Changing a minibinder for a VapC family toxin

The target is a type II toxin-antitoxin system VapC family toxin from Candidatus Planktophila dulcis.

Target sequence: MATIVLDTSVLIALLKSGDTHHQSAVKATSVRNEYLISAVTLGEALISAFRINEQSGRRRHQLIAKVVSQIVPIDEEIAIHAAQIRAEKNLSLADALISATSYKKKAQLWSCDRDLVKSHRSAVLI

Starting binder sequence: SKKTVEELLEEYKESGYSDNDLFLEIVEAYIEEGEDDKAEEFLEEMLDNKSLYAVLVYEEFMERRE

Predicted starting complex, target first:
């Protein structure tokens, strides 16, 4: 059993059957592990559901919260570490926050984004 | 020679509850039999067991039930 942070690209791939990475994401996450997401990833994953209507957004939130082991808040430690990562590497602030979350949780990072995987020490490309 | 829901459930159990193709097939079999309540109960059990794939399947199930 490993501790895994799923970045936004993996979670979106799981939730969208037409996503290029859907089958890979479904297969990778069928293994029993401790799966975490950043609060940033939660927000990004809910956008399309809230665009449908309020109920869809609230339902997706409750379903995600039920199946992940933790939605990790962005605290001061994560924010400072993300700033250091972004200052050093060519990552968006969102990706830097997710990377910092993974380091704080001592988790492996899973991502479909080659640039994020390349930039993060303990990452797996999905 | 279409498999029954009971046969699919046994295969899923034998897979260690990890075969997402069987998971989806079970849900579809319940729906085809008019057993929507059982399909929903099964989906809620999978969510309780932290199946990430169950999020998508549950959303699609709810969308179909207008």

Every structure and outcome here is a computed view of the interface, and none is a laboratory measurement.

Round 1 changes the binder with Leu47Met, Asn49Leu and Glu59Leu. In helix 3, Leu47 rests against target Leu63, Lys66 and Val67, and Asn49 has a backbone hydrogen bond with target Arg32. Glu59, in helix 4, forms a salt bridge with target Arg60. Predicted affinity decreases sharply, and no reliable binding position emerges. Leucine cannot pair with a charge, so the lost bridge is one possible cause.

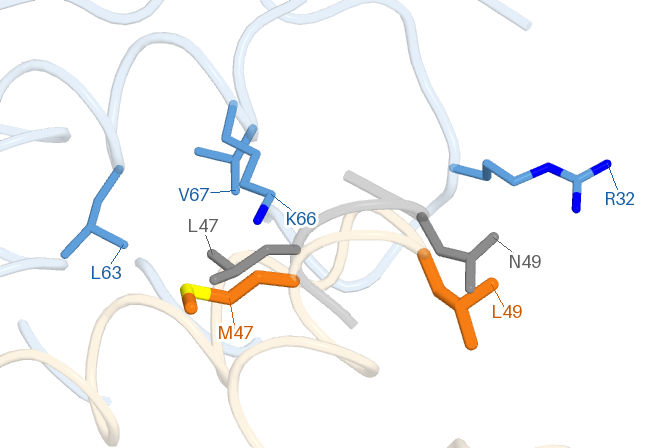
Leu47Met and Asn49Leu near target Arg32, Leu63, Lys66 and Val67, with old side chains gray, new ones orange and target residues blue. Only one of the repeated predictions is pictured each time, with dashes for its possible hydrogen bonds; the text follows the consensus of the predictions, so the two can differ.

Round 2 returns to the starting binder for Ser18Thr, Lys50Gly and Leu56Tyr. Loop residue Ser18 grazes target Ser30. Lys50, in another loop, hydrogen bonds to the backbone of target Lys66 and leans on target Val67, while Leu56 in helix 4 meets target Leu15. Computed binding is about unchanged, and the changes are dropped. Gly50 loses the hydrogen bond and Leu47 slips off target Lys66, but Tyr56 reaches target Ser17 and His22 as well as Leu15, and binder Glu63 pairs with target Arg59. Gains and losses may cancel.

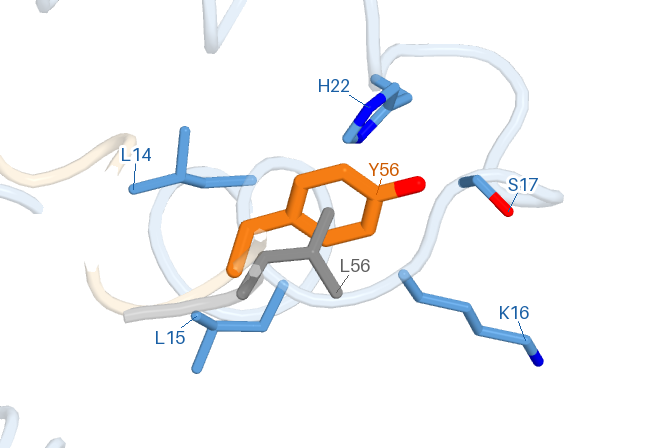
Leu56Tyr beside target Leu15, Ser17 and His22.

Round 3 tries Leu52Tyr, Tyr53Val and Glu59Met, all in helix 4. Leu52 nestles among target Leu14, Tyr35 and Val67, Tyr53 covers target Val26, and Glu59 pairs with target Arg60. The variant comes out far behind in the prediction, with its placement uncertain. Tyrosine may crowd the space around position 52, valine covers less surface at 53, and methionine offers no charge.

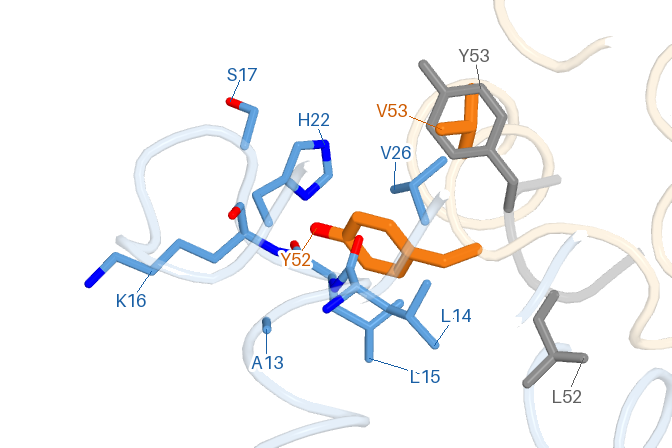
Leu52Tyr and Tyr53Val, overlaid on the earlier pose, near target Leu14, Leu15, His22 and Val26.

Round 4 combines Leu47Tyr, Asp48Pro and Lys50Ala. Leu47 and Lys50 both contact target Lys66 and Val67, and Asp48 in helix 3 makes a salt bridge to that lysine. The predicted effect is strongly negative, leaving no dependable pose. Both polar links from these side chains to target Lys66 become impossible, and proline may also distort the helix.

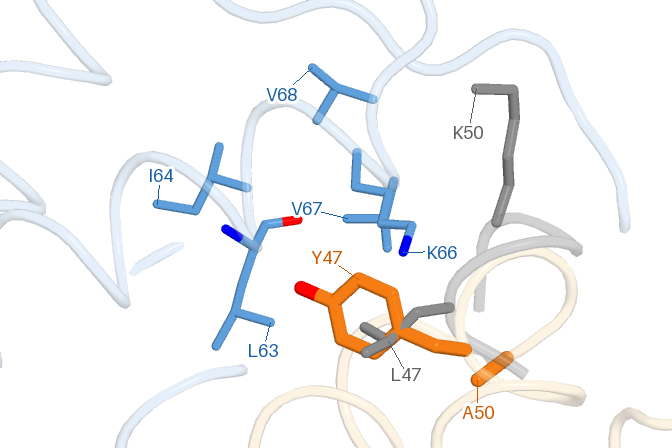
Leu47Tyr and Lys50Ala, overlaid on the earlier pose, near target Leu63, Lys66 and Val67.

Round 5 brings Leu47Glu, Lys50Arg and Tyr53Leu. The old residues touch target Leu63, Lys66 and Val67 from position 47, the latter pair from 50, and target Val26 from 53. Computed binding goes down steeply, and the complex is poorly defined. Placing a charged glutamate against the greasy target Leu63 and Val67 is plausibly costly, though the other changes may contribute.

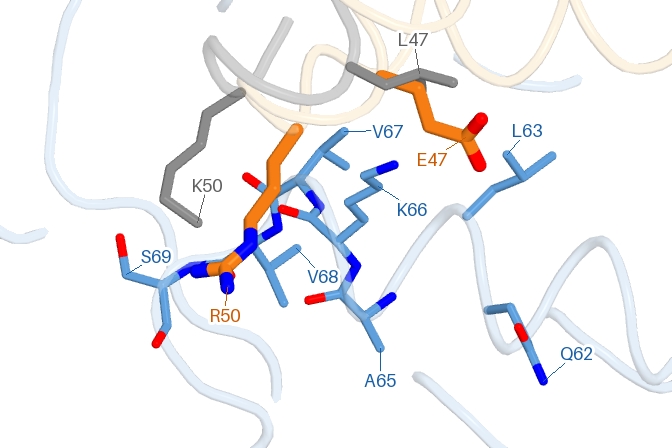
Leu47Glu and Lys50Arg, overlaid on the earlier pose, beside target Leu63, Lys66 and Val67.

Round 6 tests Asn20Ser, Glu59Ile and Glu60Thr. Asn20 in helix 2 lies against target Val26, Glu59 bridges to target Arg60, and Glu60 in helix 4 brushes target Ser17. This binder is predicted to bind much more weakly and has no settled position. The bridge is again removed, and isoleucine and threonine, which branch close to the backbone, may make the helix less stable.

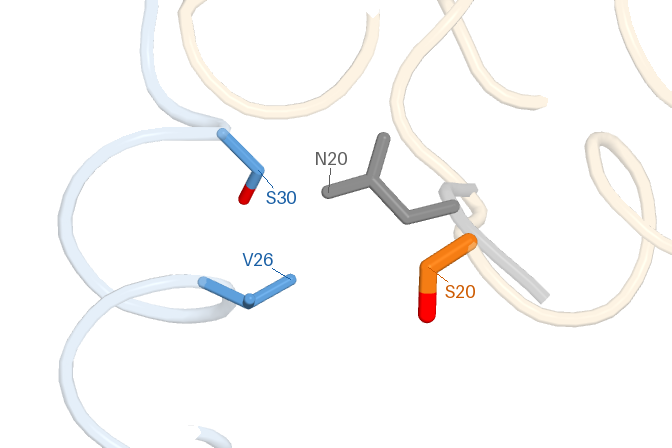
Asn20Ser, overlaid on the earlier pose, near target Val26 and Ser30.

Round 7 introduces Leu47Ile, Asn49Glu and Leu56Ile. The leucines sit against the target's Leu63 patch and its Leu15, respectively, and Asn49 has its backbone bond with target Arg32. Predicted affinity decreases greatly, without a trustworthy pose. Isoleucine is as greasy as leucine but shaped differently, so fit may matter, although the new charge at 49 could also be responsible.

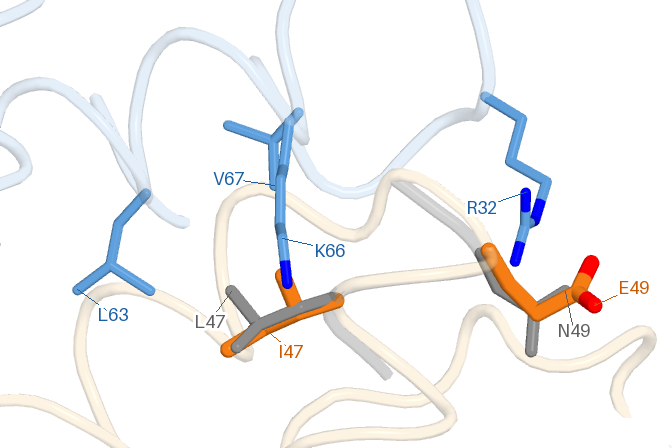
Leu47Ile and Asn49Glu with target Arg32, Leu63, Lys66 and Val67.

Round 8 makes Tyr17Glu, Asn20Leu and Leu52Val. Loop residue Tyr17 has no lasting target contact, Asn20 meets target Val26, and Leu52 sits among target Leu14, Tyr35 and Val67. The design falls far behind in the prediction and cannot be placed with confidence. Valine may be too short to fill the space leucine occupies.

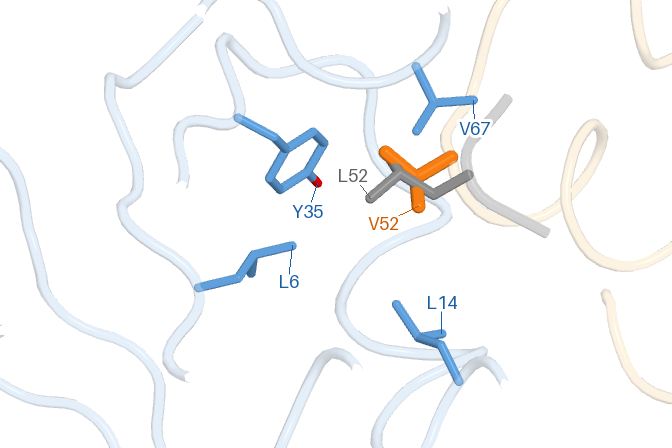
Leu52Val among target Leu6, Leu14, Tyr35 and Val67.

Round 9 applies Asp48Pro, Val55Tyr and Leu56Tyr. Asp48 pairs with target Lys66, Val55 in helix 4 tucks against target Leu15, Leu63 and Val67, and Leu56 shares that Leu15. The predicted effect is heavily negative, and the docking is unresolved. Since Tyr56 was accommodated in round 2, suspicion falls on the proline or on the bulky ring at 55.

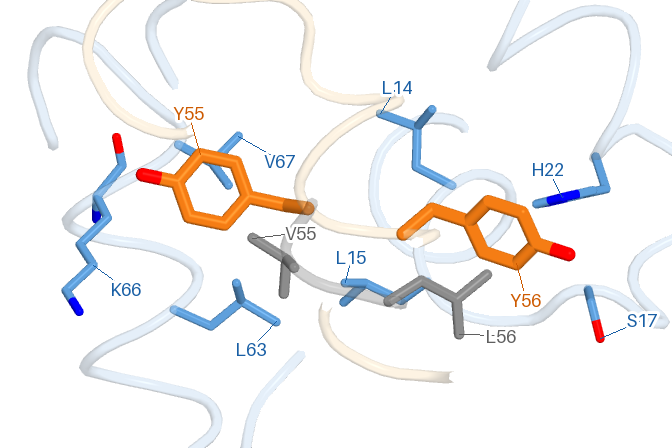
Val55Tyr and Leu56Tyr near target Leu15, His22, Leu63 and Val67.

Round 10 uses Leu47Met, Asp48Asn and Leu56Ser. Leu47 touches target Leu63, Lys66 and Val67, Asp48 bridges to that Lys66, and Leu56 contacts target Leu15. Computed binding goes down. Met47 keeps leucine's partners, but neutral Asn48 only grazes target Lys66. Ser56 still meets target Leu15 and hydrogen bonds to the backbone of target Leu14, while binder Tyr58 gains a hydrogen bond to target Arg59. These additions apparently do not repay the lost charge pair and smaller greasy surface.

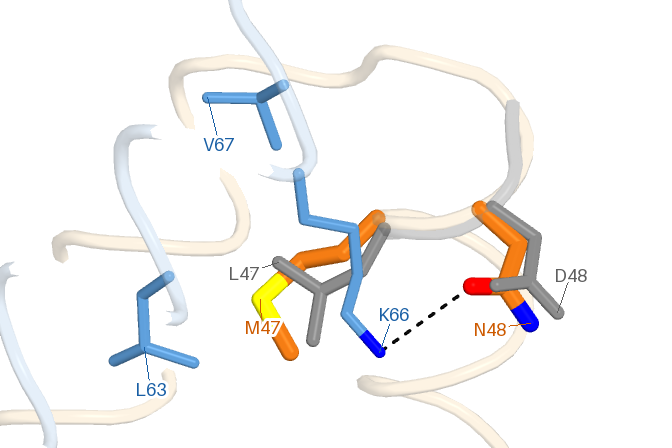
Leu47Met and Asp48Asn beside target Leu63, Lys66 and Val67.

Round 11 tries Ser18Ala, Asn49Ser and Tyr53Arg. Ser18 skims target Ser30, Asn49 has the backbone bond with target Arg32, and Tyr53 lies on target Val26. Predicted affinity decreases by a wide margin, and no convincing pose remains. Charged arginine is probably a poor substitute for an aromatic ring against valine.

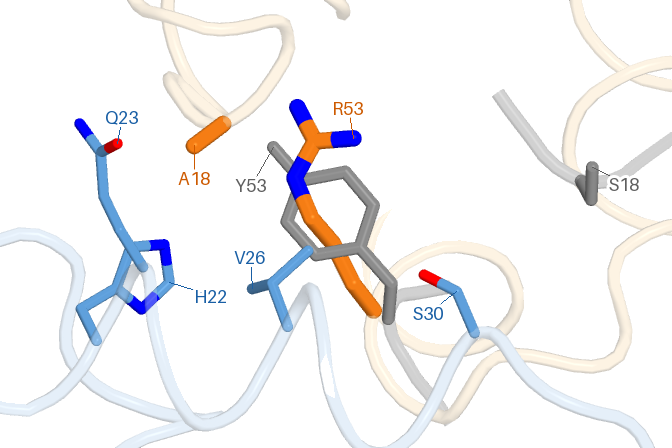
Tyr53Arg and Ser18Ala near target His22, Gln23, Val26 and Ser30.

Round 12 combines Ser18Thr, Glu60Lys and Arg65Gln. Ser18 and Glu60 lightly touch target Ser30 and Ser17, respectively, and Arg65 in helix 4 has no regular partner on the target. Computed binding holds about level, so the starting binder remains the best design so far. The new residues keep the same faint or absent contacts, suggesting that these side chains contribute little.

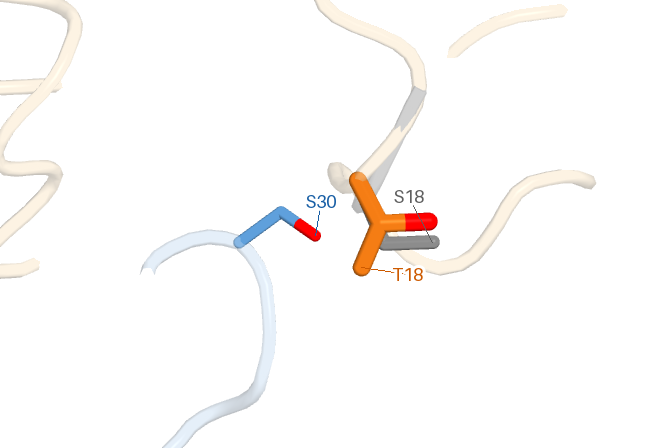
Ser18Thr next to target Ser30.

Round 13 tests Lys50Tyr, Leu52Phe and Tyr58Trp. Lys50 bonds to the backbone of target Lys66, Leu52 contacts target Leu14, Tyr35 and Val67, and Tyr58 in helix 4 rests on target Arg59 and Leu63. The variant is predicted to bind far more weakly, in no well-defined orientation. Added bulk may overcrowd the interface. Both larger and smaller residues at 52 have now accompanied steep predicted losses, hinting at a close fit for leucine.

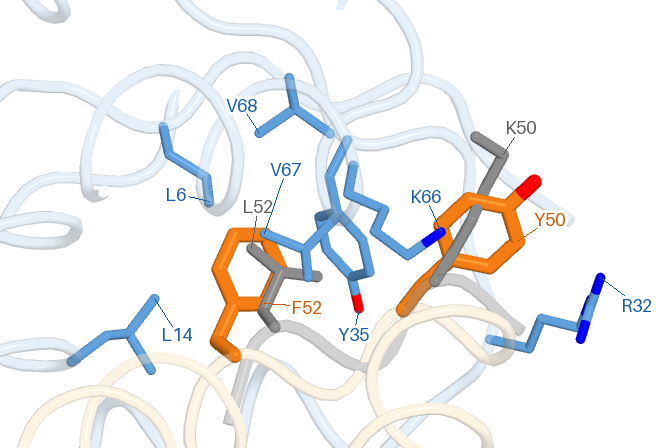
Leu52Phe and Lys50Tyr near target Leu14, Tyr35, Lys66 and Val67.

Round 14 brings Asn20Pro, Asn49Arg and Ser51Asp. Asn20 touches target Val26, Asn49 has its backbone bond with target Arg32, and loop residue Ser51 grazes target Val67. Predicted affinity increases, making this the best design so far, and all three changes carry forward. Each new residue keeps the old contact, and binder Leu56 now also reaches target Ser17. Proline may stiffen the start of helix 2, and Asp51 may cap helix 4, but the contacts alone do not explain the gain.

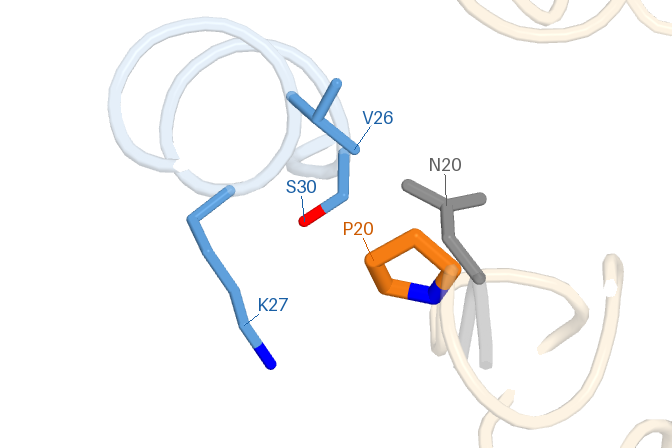
Asn20Pro beside target Val26, Lys27 and Ser30.

Round 15 adds Val57Leu, Met62Val and Arg64Ala in helix 4. Met62 leans on target Arg59, while Val57 and Arg64 make no sustained target contact. The design comes out ahead in the prediction and becomes the best design so far, with all three changes kept. Val62 still meets target Arg59, and Leu57 and Ala64 remain out of contact. Elsewhere, binder Pro20 reaches target Ser30 and binder Glu63 forms a salt bridge with target Arg59. Leucine and alanine both suit helices, so the benefit may be partly indirect.

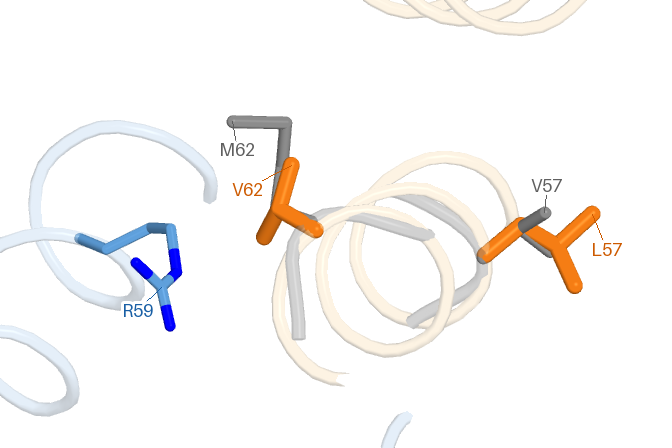
Met62Val and Val57Leu, shown with target Arg59.

Round 16 applies Leu47Trp, Val55Phe and Tyr58Thr to that design. All three old residues touch target Leu63, with Leu47 also meeting target Lys66, and Val55 target Leu15 and Val67. Computed binding goes down drastically, and the pose becomes unreliable. Large rings at 47 and 55 may not fit, while threonine likely leaves target Leu63 less covered.

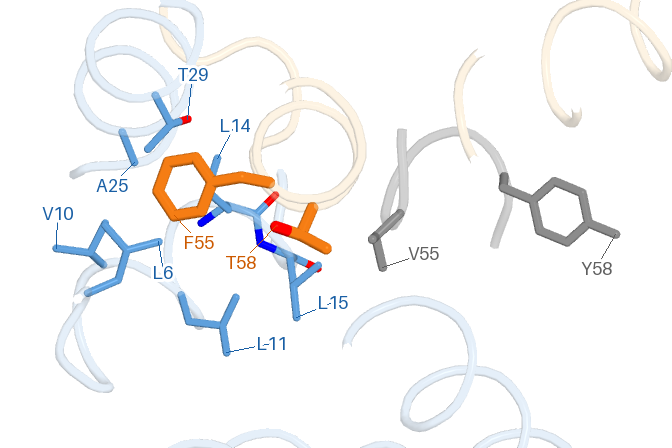
Val55Phe and Tyr58Thr, overlaid on the earlier pose, with target Leu11, Leu14 and Leu15 among the residues drawn.

Round 17 makes Glu60Lys, Glu63Arg and Glu66Lys. Glu60 brushes target Ser17, while Glu63 in helix 4 and Glu66 in the tail both form salt bridges with target Arg59. The predicted effect is negative. Arg63 only skims that arginine, and the new lysines have no stable target contact. Binder Tyr58 gains packing and Val62 a backbone hydrogen bond with target Arg59, apparently too little to compensate. Because Glu60Lys was tolerated in round 12, the lost bridges are the likelier cause.

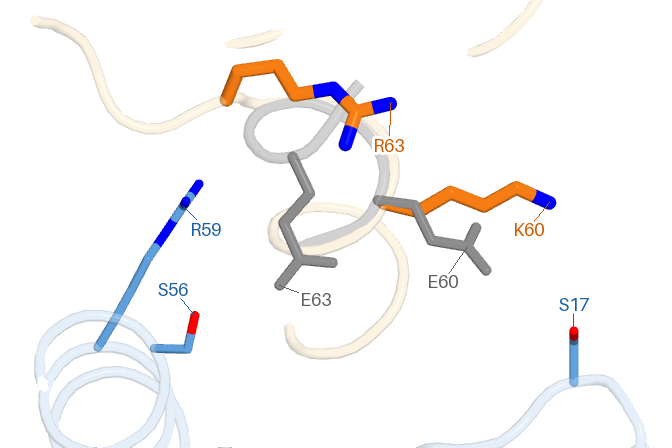
Glu63Arg and Glu60Lys near target Ser17, Ser56 and Arg59.

Round 18 tries Val55Thr, Leu56Met and Glu60Lys. Val55 contacts target Leu15, Leu63 and Val67, Leu56 meets target Leu15 and Ser17, and Glu60 grazes that serine. Predicted affinity decreases markedly, with no credible binding position. Threonine is close to valine in size, but its hydroxyl may be unwelcome among greasy neighbors. An effect of Met56 cannot be excluded.

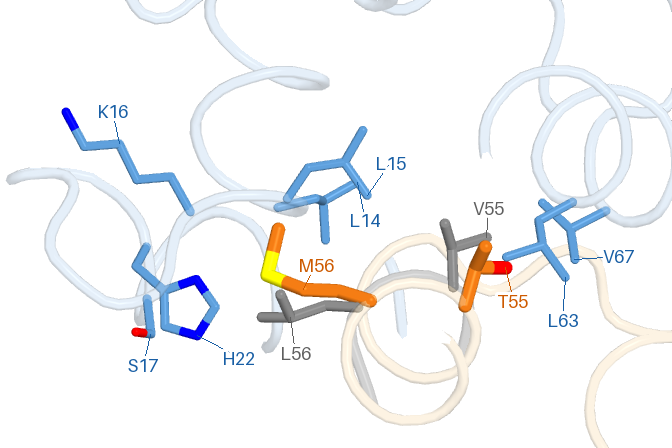
Leu56Met and Val55Thr, overlaid on the earlier pose, near target Leu15, Ser17, Leu63 and Val67.

Round 19 combines Glu59Met, Glu60Ile and Glu63Arg. Glu59 pairs with target Arg60, Glu60 lightly touches target Ser17, and Glu63 pairs with target Arg59. This variant is predicted to bind much more weakly, and its placement is unclear. Removing the acids and adding a positive charge opposite the target's arginines probably replaces attraction with repulsion.

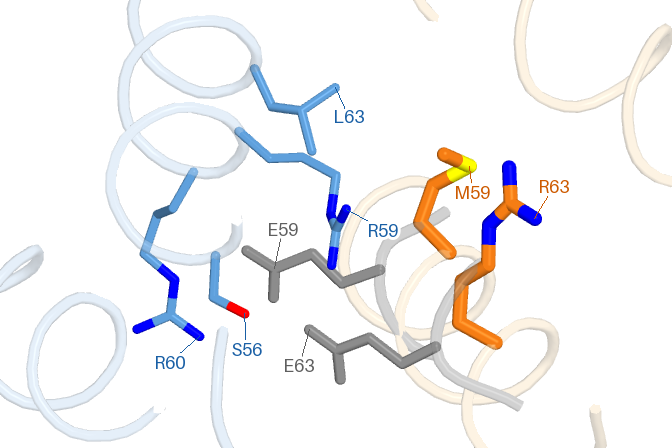
Glu63Arg and Glu59Met, overlaid on the earlier pose, beside target Arg59, Arg60 and Leu63.

The best design overall comes from round 15 and carries Asn20Pro, Asn49Arg, Ser51Asp, Val57Leu, Met62Val and Arg64Ala. It comes out far ahead of the start in the prediction, with a confidently modelled interface.

Final binder sequence: SKKTVEELLEEYKESGYSDPDLFLEIVEAYIEEGEDDKAEEFLEEMLDRKDLYAVLLYEEFVEARE

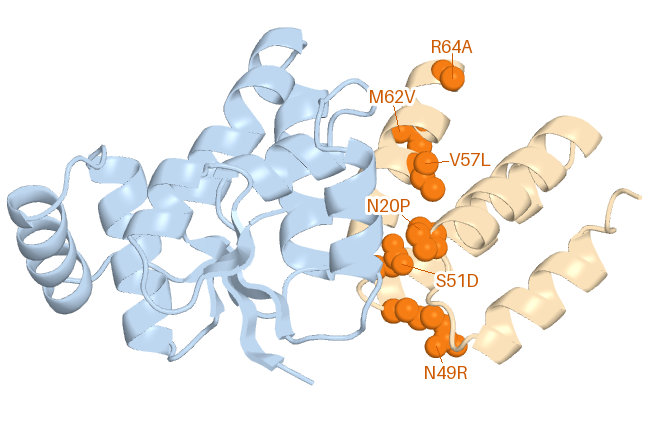
The final complex, with the target pale blue, the binder pale orange and side chains that differ from the start as orange spheres.

For this target, the predictions favor closely fitting, water-avoiding side chains at the center of the interface. Binder Leu52 lies against target Leu14, Tyr35 and Val67, and binder Val55 against target Leu15, Leu63 and Val67. Binder Leu47 and Tyr58 cover target Leu63, while Tyr53 and Pro20 cover target Val26. Position 56, on target Leu15, keeps leucine but can also accommodate tyrosine.

Around that center, the predictions favor acids facing the target's positive charges: binder Asp48 for target Lys66, Glu59 for target Arg60, and Glu63 and Glu66 for target Arg59. Binder Lys50 adds a hydrogen bond to the target backbone, though it appears less essential.

They disfavor resizing positions 52 and 55, putting polar groups into the greasy center, placing proline at 48, and neutralizing or reversing the paired acids. The predicted gains come from changes at the edge of the interface or away from it that leave the center intact. Because every change was made alongside others, these preferences are inferences from groups, and no single change can take the credit.